# Nanobody design against a FlgD/Vpr Ig-like domain

The target is a FlgD/Vpr Ig-like domain-containing protein from a candidate division KSB1 bacterium.

Target sequence: MRYQISEQGIVSLKIYNLLGQEVKLLLEKKQAPGVYSLKWNGMNNLGLSVPSGVYFLSIEVKNDKGVVFSQIKKMTLLR

Starting nanobody, numbered sequentially along the chain: QVQLQESGGGLVMTGGSLRLSCAVSGRGSDVDIMAWFRQAPGKEREFVSGMLLAIGIEYSADSVKDRFTISRDKTKNTVYLQMNSLKPEDTAVYYCAASDLSWEFEVLRPSSYDYWGQGTQVTVSS

Folding the sequences together gives this model.
Amino acid sequence: MRYQISEQGIVSLKIYNLLGQEVKLLLEKKQAPGVYSLKWNGMNNLGLSVPSGVYFLSIEVKNDKGVVFSQIKKMTLLR
Amino acid sequence: QVQLQESGGGLVMTGGSLRLSCAVSGRGSDVDIMAWFRQAPGKEREFVSGMLLAIGIEYSADSVKDRFTISRDKTKNTVYLQMNSLKPEDTAVYYCAASDLSWEFEVLRPSSYDYWGQGTQVTVSS
Repeated sequence: MRYQISEQGIVSLKIYNLLGQEVKLLLEKKQAPGVYSLKWNGMNNLGLSVPSGVYFLSIEVKNDKGVVFSQIKKMTLLR
Repeated sequence: QVQLQESGGGLVMTGGSLRLSCAVSGRGSDVDIMAWFRQAPGKEREFVSGMLLAIGIEYSADSVKDRFTISRDKTKNTVYLQMNSLKPEDTAVYYCAASDLSWEFEVLRPSSYDYWGQGTQVTVSS
């Protein structure tokens, strides 16, 4: 998964399922502007495999002014 | 084509409440995300609140997250914005917007949204 940050801040990457439940927190840390890559191995926060289907990647950047970037991407997990 | 119609705007005193409605109709009215934006005189249109309709994920600007709540009526193809504890700085034209999700969708950006209503005026007086 490739993402781009245009403003420095705390970056949160989360995977949600079709019920709106958080499946995985992939990343939550401060990042400088740039292009980044990260992989999701199809496992939840407990390290358990999740079923094939549609998932949503949420990307959020927050600084001292609040949320300054929010992006959502629809994904399909195939097993 | 998708058509959006806002309603519920008006004049209210500081501390009051209003509930905005956005009805979605027309061909292709199964949109993926709906949002509220607002534009005060002399300012750019800014994100207020939104919802990813398929799964109910809600988004709110930090300035309103404790006071405004977005919701939907699944049976009526309608999205609501409940606005509580209104302040004079909330005075603006409020717009409903909608879109299908692209491969990358920027939630806060007006240009991400394909469909727009004509807007409803909200005025908060002292």

Every structure and binding outcome here comes from computation, not experiment.

## Round 1: F105W

In the binder's CDR3, Phe105 packs on target Ile72 and shares a backbone hydrogen bond with it. Following F105W, the target is predicted to be bound less well than by the starting design, which remains the current lead. No reliable pose emerges; the larger indole may not fit.

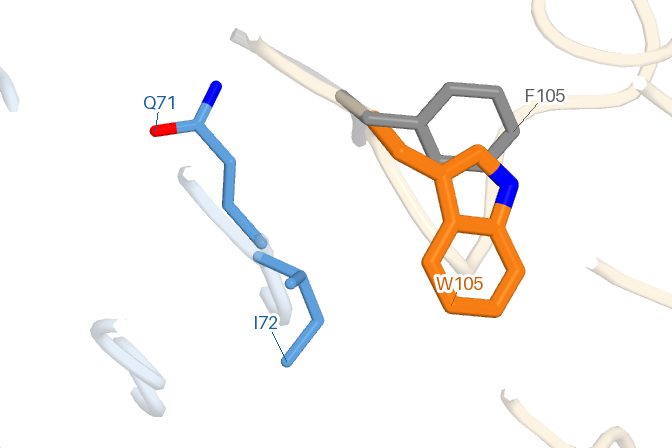
F105W beside target Gln71 and Ile72, with the old side chain gray, the new one orange and target residues blue. Throughout, dashed lines are the polar contacts of just the one model drawn; a bond that most other predictions lack is treated as absent in the text.

## Round 2: I57K/S102D/F105A

Ile57 in CDR2 rests on target Tyr16, Ser102 in CDR3 has no lasting contact, and Phe105 meets target Ile72. This set outperforms the current lead in predicted binding and replaces it.

Lys57 still touches target Tyr16 and adds a salt bridge to target Glu60. Asp102 grazes target Lys74, and Ala105 keeps the backbone bond. Binder Trp103 gains a backbone bond to target Lys74, and binder Glu106 reaches target Gln71. Longer strand pairing and the charge pair may both help, but neither is tested alone.

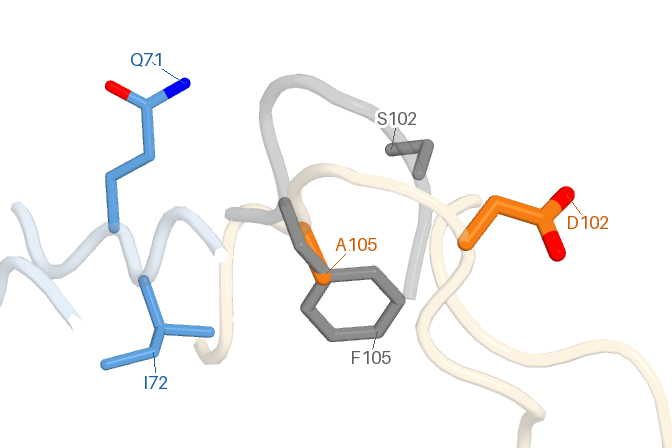
F105A and S102D, with target Gln71 and Ile72.

## Round 3: L101I

Leu101 in CDR3 packs against target Phe56 and Ile72. After L101I, expected affinity is about level with the current lead, and the change is not kept. Ile101 trades that packing for a backbone hydrogen bond to target Lys74. Binder Asp32 forms a salt bridge with the same lysine and binder Ala54 settles on target Phe56, perhaps compensating.

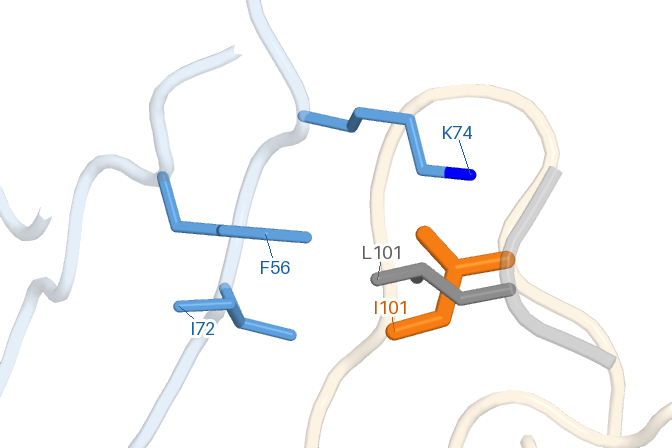
L101I, with target Phe56, Ile72 and Lys74.

## Round 4: V107I

Val107 in CDR3 lies against target Ser70, and their backbones are hydrogen-bonded. The binder bearing V107I is predicted to hold the target better and becomes the current lead. Ile107 makes the same contacts. Its extra carbon may fill space more snugly while preserving the β-branching that suits a strand.

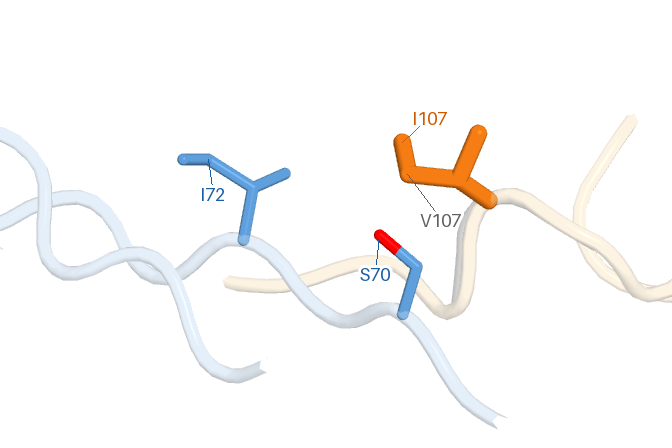
V107I, with target Ser70 and Ile72.

## Round 5: A105T/I107H

Binder Ala105 and Ile107 pair through their backbones with target Ile72 and Ser70. Relative to the current lead, computed affinity drops sharply, and both changes are discarded. The model finds no dependable pose. Larger or more polar groups may upset the pairing, though either change could be responsible.

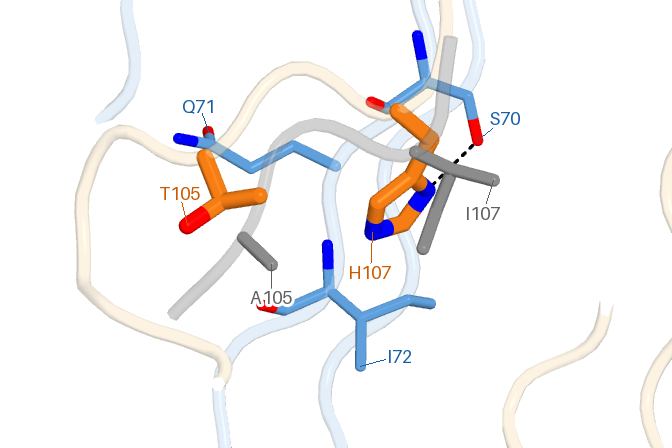
I107H and A105T, with target Ser70, Gln71 and Ile72.

## Round 6: A54V/D100R

Ala54 in CDR2 only brushes target Leu18 and Phe56, while Asp100 in CDR3 has no stable contact. The predicted result is better binding, so this pair enters the current lead. Val54 packs on target Phe56, plausibly covering more of the hydrophobic ring. Arg100 makes no steady contact either, but an indirect effect of the charge reversal cannot be excluded.

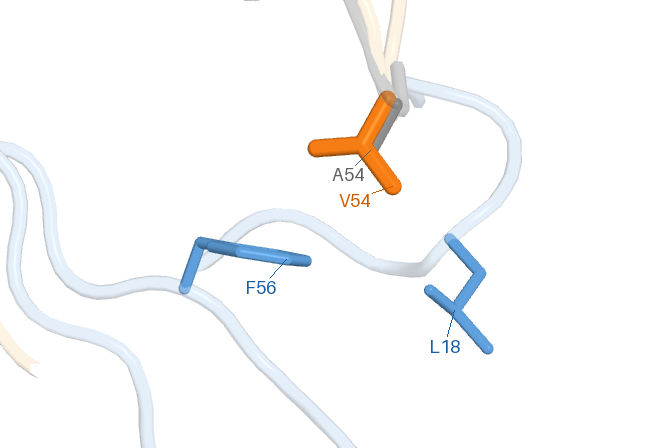
A54V, with target Leu18 and Phe56.

## Round 7: L101I/E104S

Binder Leu101 sits on target Phe56 and Ile72. Glu104 in CDR3 hydrogen-bonds to target Gln71 and forms packing and a salt bridge with target Lys73. Following these changes, modelled binding is weaker, and the current lead stays.

Ile101 only skims target Ile72 and Lys74. Ser104 bonds to target Gln71 and the Ile72 backbone but leaves Lys73. Although binder Ile107 gains packing on target Ile72, losing hydrophobic contact and a charge pair together may cost too much.

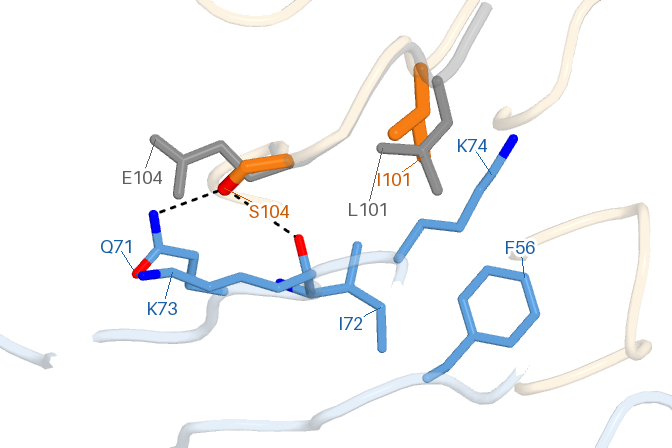
E104S and L101I, with target Phe56, Gln71, Ile72, Lys73 and Lys74.

## Round 8: E106S/L108K

In CDR3, Glu106 packs on target Phe69 and Gln71, and Leu108 spans target Val67, Val68, Phe69 and Ser70. This set falls far below the current lead in predicted binding and is dropped.

Ser106 hydrogen-bonds to target Gln71. Lys108 bonds to the target Val67 backbone and, along with binder Tyr59, packs on target Ser70. These contacts apparently cannot replace the lost nonpolar cover around target Phe69.

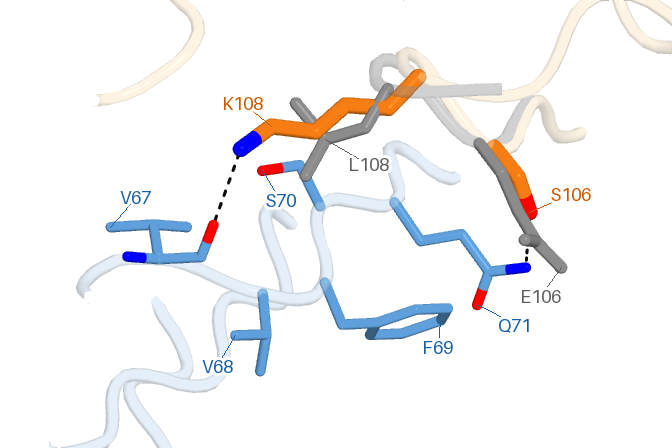
L108K and E106S, with target Val67, Val68, Phe69, Ser70 and Gln71.

## Round 9: L52F/Y59E/A105F

In CDR2, Leu52 packs on target Ile72, and Tyr59 lightly touches target Glu60, Ser70 and Ile72. Binder Ala105 supplies its backbone bond. After these changes, expected affinity is roughly unchanged, so the current lead stands.

Phe52 reaches target Phe56 as well as Ile72, and Phe105 preserves the backbone bond. Glu59 packs and hydrogen-bonds with target Ser70 but nears the like charge of target Glu60. Binder Lys57 gains target Ser58, while binder Ile55 loses target Leu18. Gains and losses may cancel.

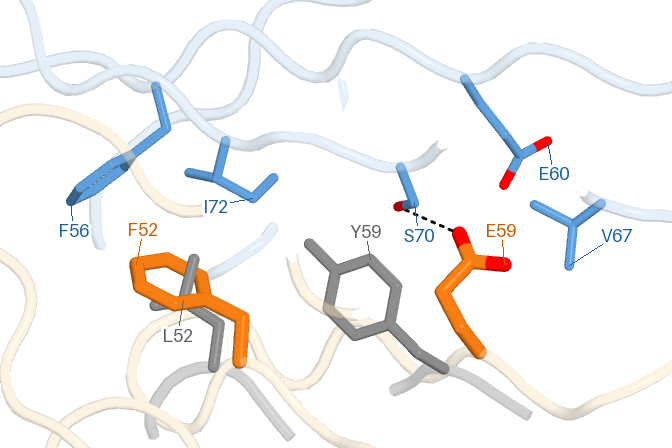
Y59E and L52F, with target Phe56, Glu60, Val67, Ser70 and Ile72.

## Round 10: L52I/W103S/E106A

Binder Leu52 contacts target Ile72, Trp103 pairs with the target Lys74 backbone, and Glu106 lies on target Phe69 and Gln71. The binder bearing this trio is predicted to attach far less well than the current lead and is set aside.

Ile52 and Ser103 retain those contacts, but Ala106 hardly reaches the target. Binder Ile55 loses target Leu18, and binder Glu104 loses its bond to target Gln71. Thinner packing may explain the drop, despite new contacts from binder Tyr59 and Asp62.

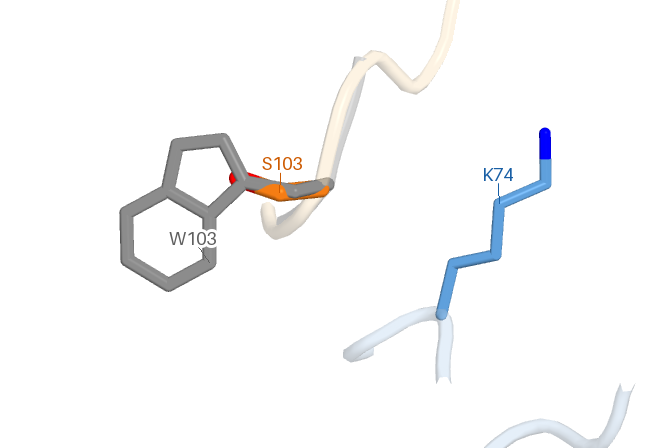
W103S, with target Lys74.

## Round 11: D102Q/I107Q

Binder Asp102 grazes target Lys74, and Ile107 packs and pairs with target Ser70. Against the current lead, computed affinity is greatly lowered, and neither change is kept.

Gln102 remains peripheral. Gln107 keeps the backbone bond, adds another hydrogen bond to target Ser70 and shifts its packing to target Ile72, while binder Glu104 lets go of target Gln71. A polar amide may suit position 107 poorly, though the lost charge at 102 could also matter.

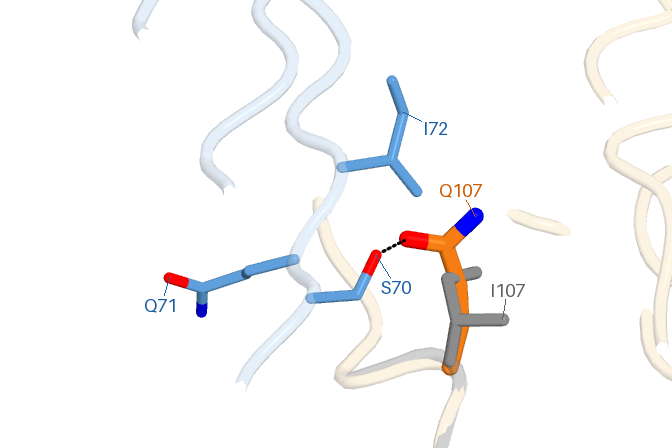
I107Q, with target Ser70, Gln71 and Ile72.

## Round 12: E106K/I107Y/L108W

Binder Glu106, Ile107 and Leu108 together cover target Val67 through Gln71. The prediction is far worse binding, leaving the current lead in place. No trustworthy pose is found. Two large rings and a reversed charge may be more than this closely paired segment accommodates.

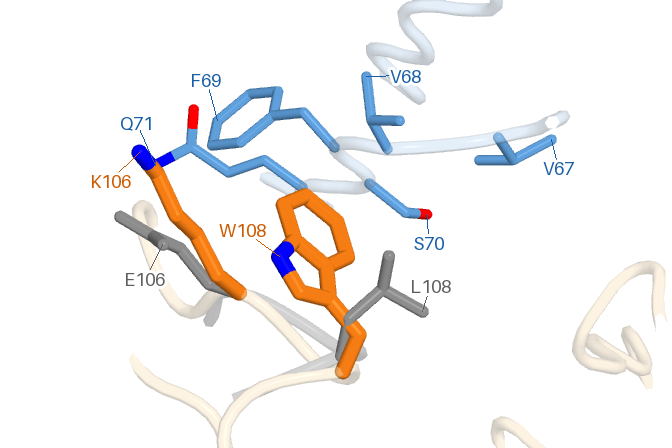
L108W and E106K laid onto the earlier design's pose, with target Val67, Val68, Phe69, Ser70 and Gln71.

## Round 13: I55R/L101Y

Ile55 in CDR2 packs on target Tyr16, Leu18, Gly20 and Phe56, and binder Leu101 on target Phe56 and Ile72. Following these changes, the target is expected to be bound much more weakly, so the current lead is retained. The pose is uncertain, but a charge and a bulky phenol plausibly disrupt this hydrophobic patch.

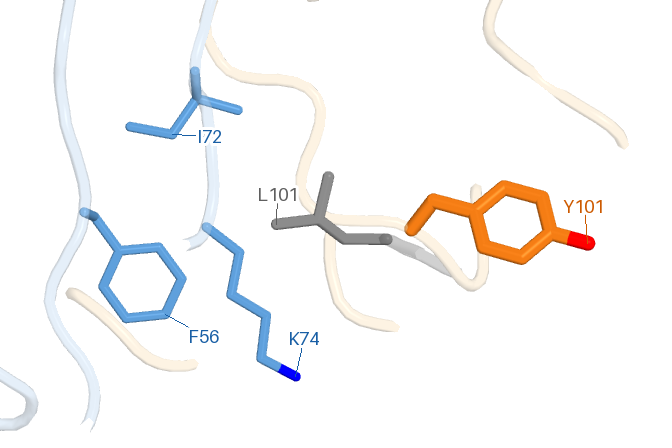
L101Y laid onto the earlier design's pose, with target Phe56, Ile72 and Lys74.

## Round 14: E104S

Binder Glu104 engages target Gln71 and Lys73. The variant about matches the current lead in predicted binding and is not adopted. Ser104 keeps the bond to target Gln71 and adds one to the target Ile72 backbone, perhaps offsetting the lost salt bridge. Round 7's decline therefore seems to require L101I, although that change was neutral in an earlier lead.

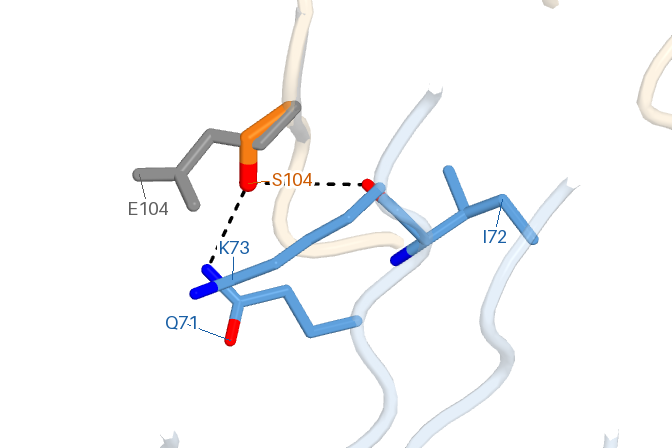
E104S, with target Gln71, Ile72 and Lys73.

## Round 15: E106L/L108D

Binder Glu106 and Leu108 both contact target Phe69, with Leu108 also covering target Val67, Val68 and Ser70. After this pair, modelled affinity shows a large loss, and the current lead holds. No pose can be assigned with confidence. Aspartate against a mostly nonpolar surface is a plausible cause, but it is not isolated.

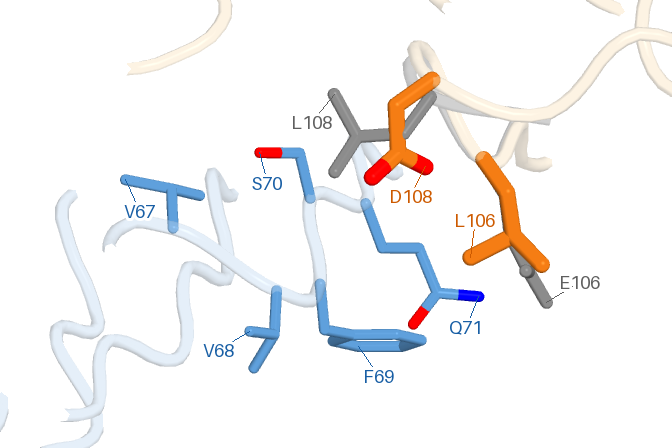
E106L and L108D, with target Val67, Val68, Phe69, Ser70 and Gln71.

## Round 16: L52F/Y59G

Binder Leu52 rests on target Ile72, while Tyr59 makes only glancing contacts. The binder bearing both changes is predicted to bind far worse than the current lead and is not kept.

Phe52 and the neighboring CDR2 residues shift as in round 9, but Gly59 has no steady contact. Since Phe52 was tolerated there, glycine may be loosening CDR2, although the two variants also differ at position 105.

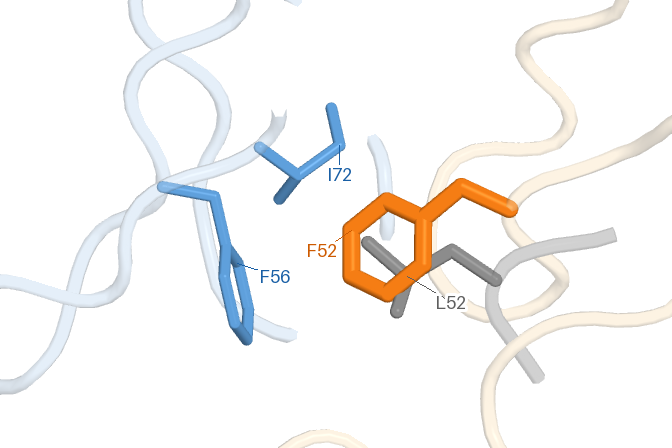
L52F, with target Phe56 and Ile72.

## Round 17: L52I

Binder Leu52 packs on target Ile72. With L52I, computed affinity is lower than for the current lead, and leucine stays. Ile52 still reaches target Ile72, and binder Asp62 gains target Lys65. However, binder Ile55, Lys57 and Leu108 lose target Leu18, Tyr16 and Ser70, respectively. The altered branching may displace neighboring side chains.

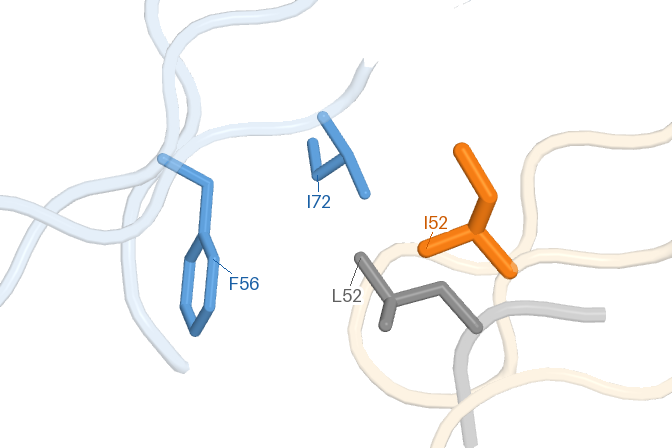
L52I, with target Phe56 and Ile72.

## The best design

The lead from round 6 is best overall, carrying A54V/I57K/D100R/S102D/F105A/V107I. It is predicted to bind far better than the start, with a confidently modelled interface.

Final sequence: QVQLQESGGGLVMTGGSLRLSCAVSGRGSDVDIMAWFRQAPGKEREFVSGMLLVIGKEYSADSVKDRFTISRDKTKNTVYLQMNSLKPEDTAVYYCAASRLDWEAEILRPSSYDYWGQGTQVTVSS

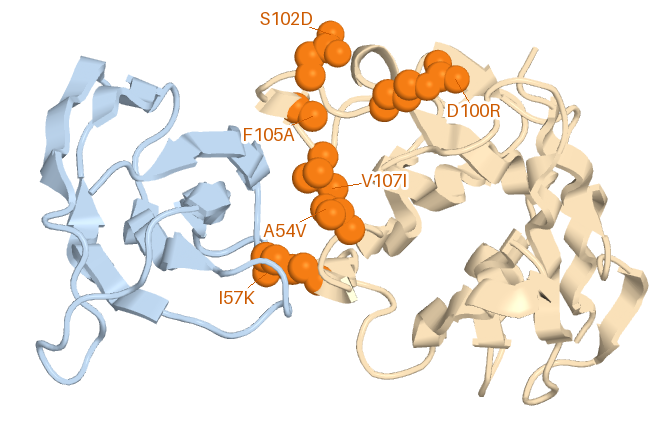
The final complex, with the target pale blue, the binder pale orange and side chains that differ from the start as orange spheres.

## What this target wants

The predictions favor a CDR3 that pairs with the target's strand, with binder positions 103, 105 and 107 bonding to the backbones of target Lys74, Ile72 and Ser70. Isoleucine is preferred at 107, and 105 accepts alanine or phenylalanine. Binder Leu108 and the long side chain of Glu106 cover the area around target Phe69, while 104 can bond to target Gln71 through glutamate or serine.

They also favor aliphatic side chains on the patch formed by target Tyr16, Leu18, Phe56 and Ile72, supplied by binder Leu52, Val54, Ile55 and Leu101. Binder Lys57 packs on target Tyr16, but its salt bridge is absent from the final model.

Tryptophan at binder position 105 and isoleucine at 52 are disfavored individually. Evidence from combined changes also argues against polar or aromatic replacements at 107 and 108, arginine at 55, tyrosine at 101, short side chains at 106 and glycine at 59.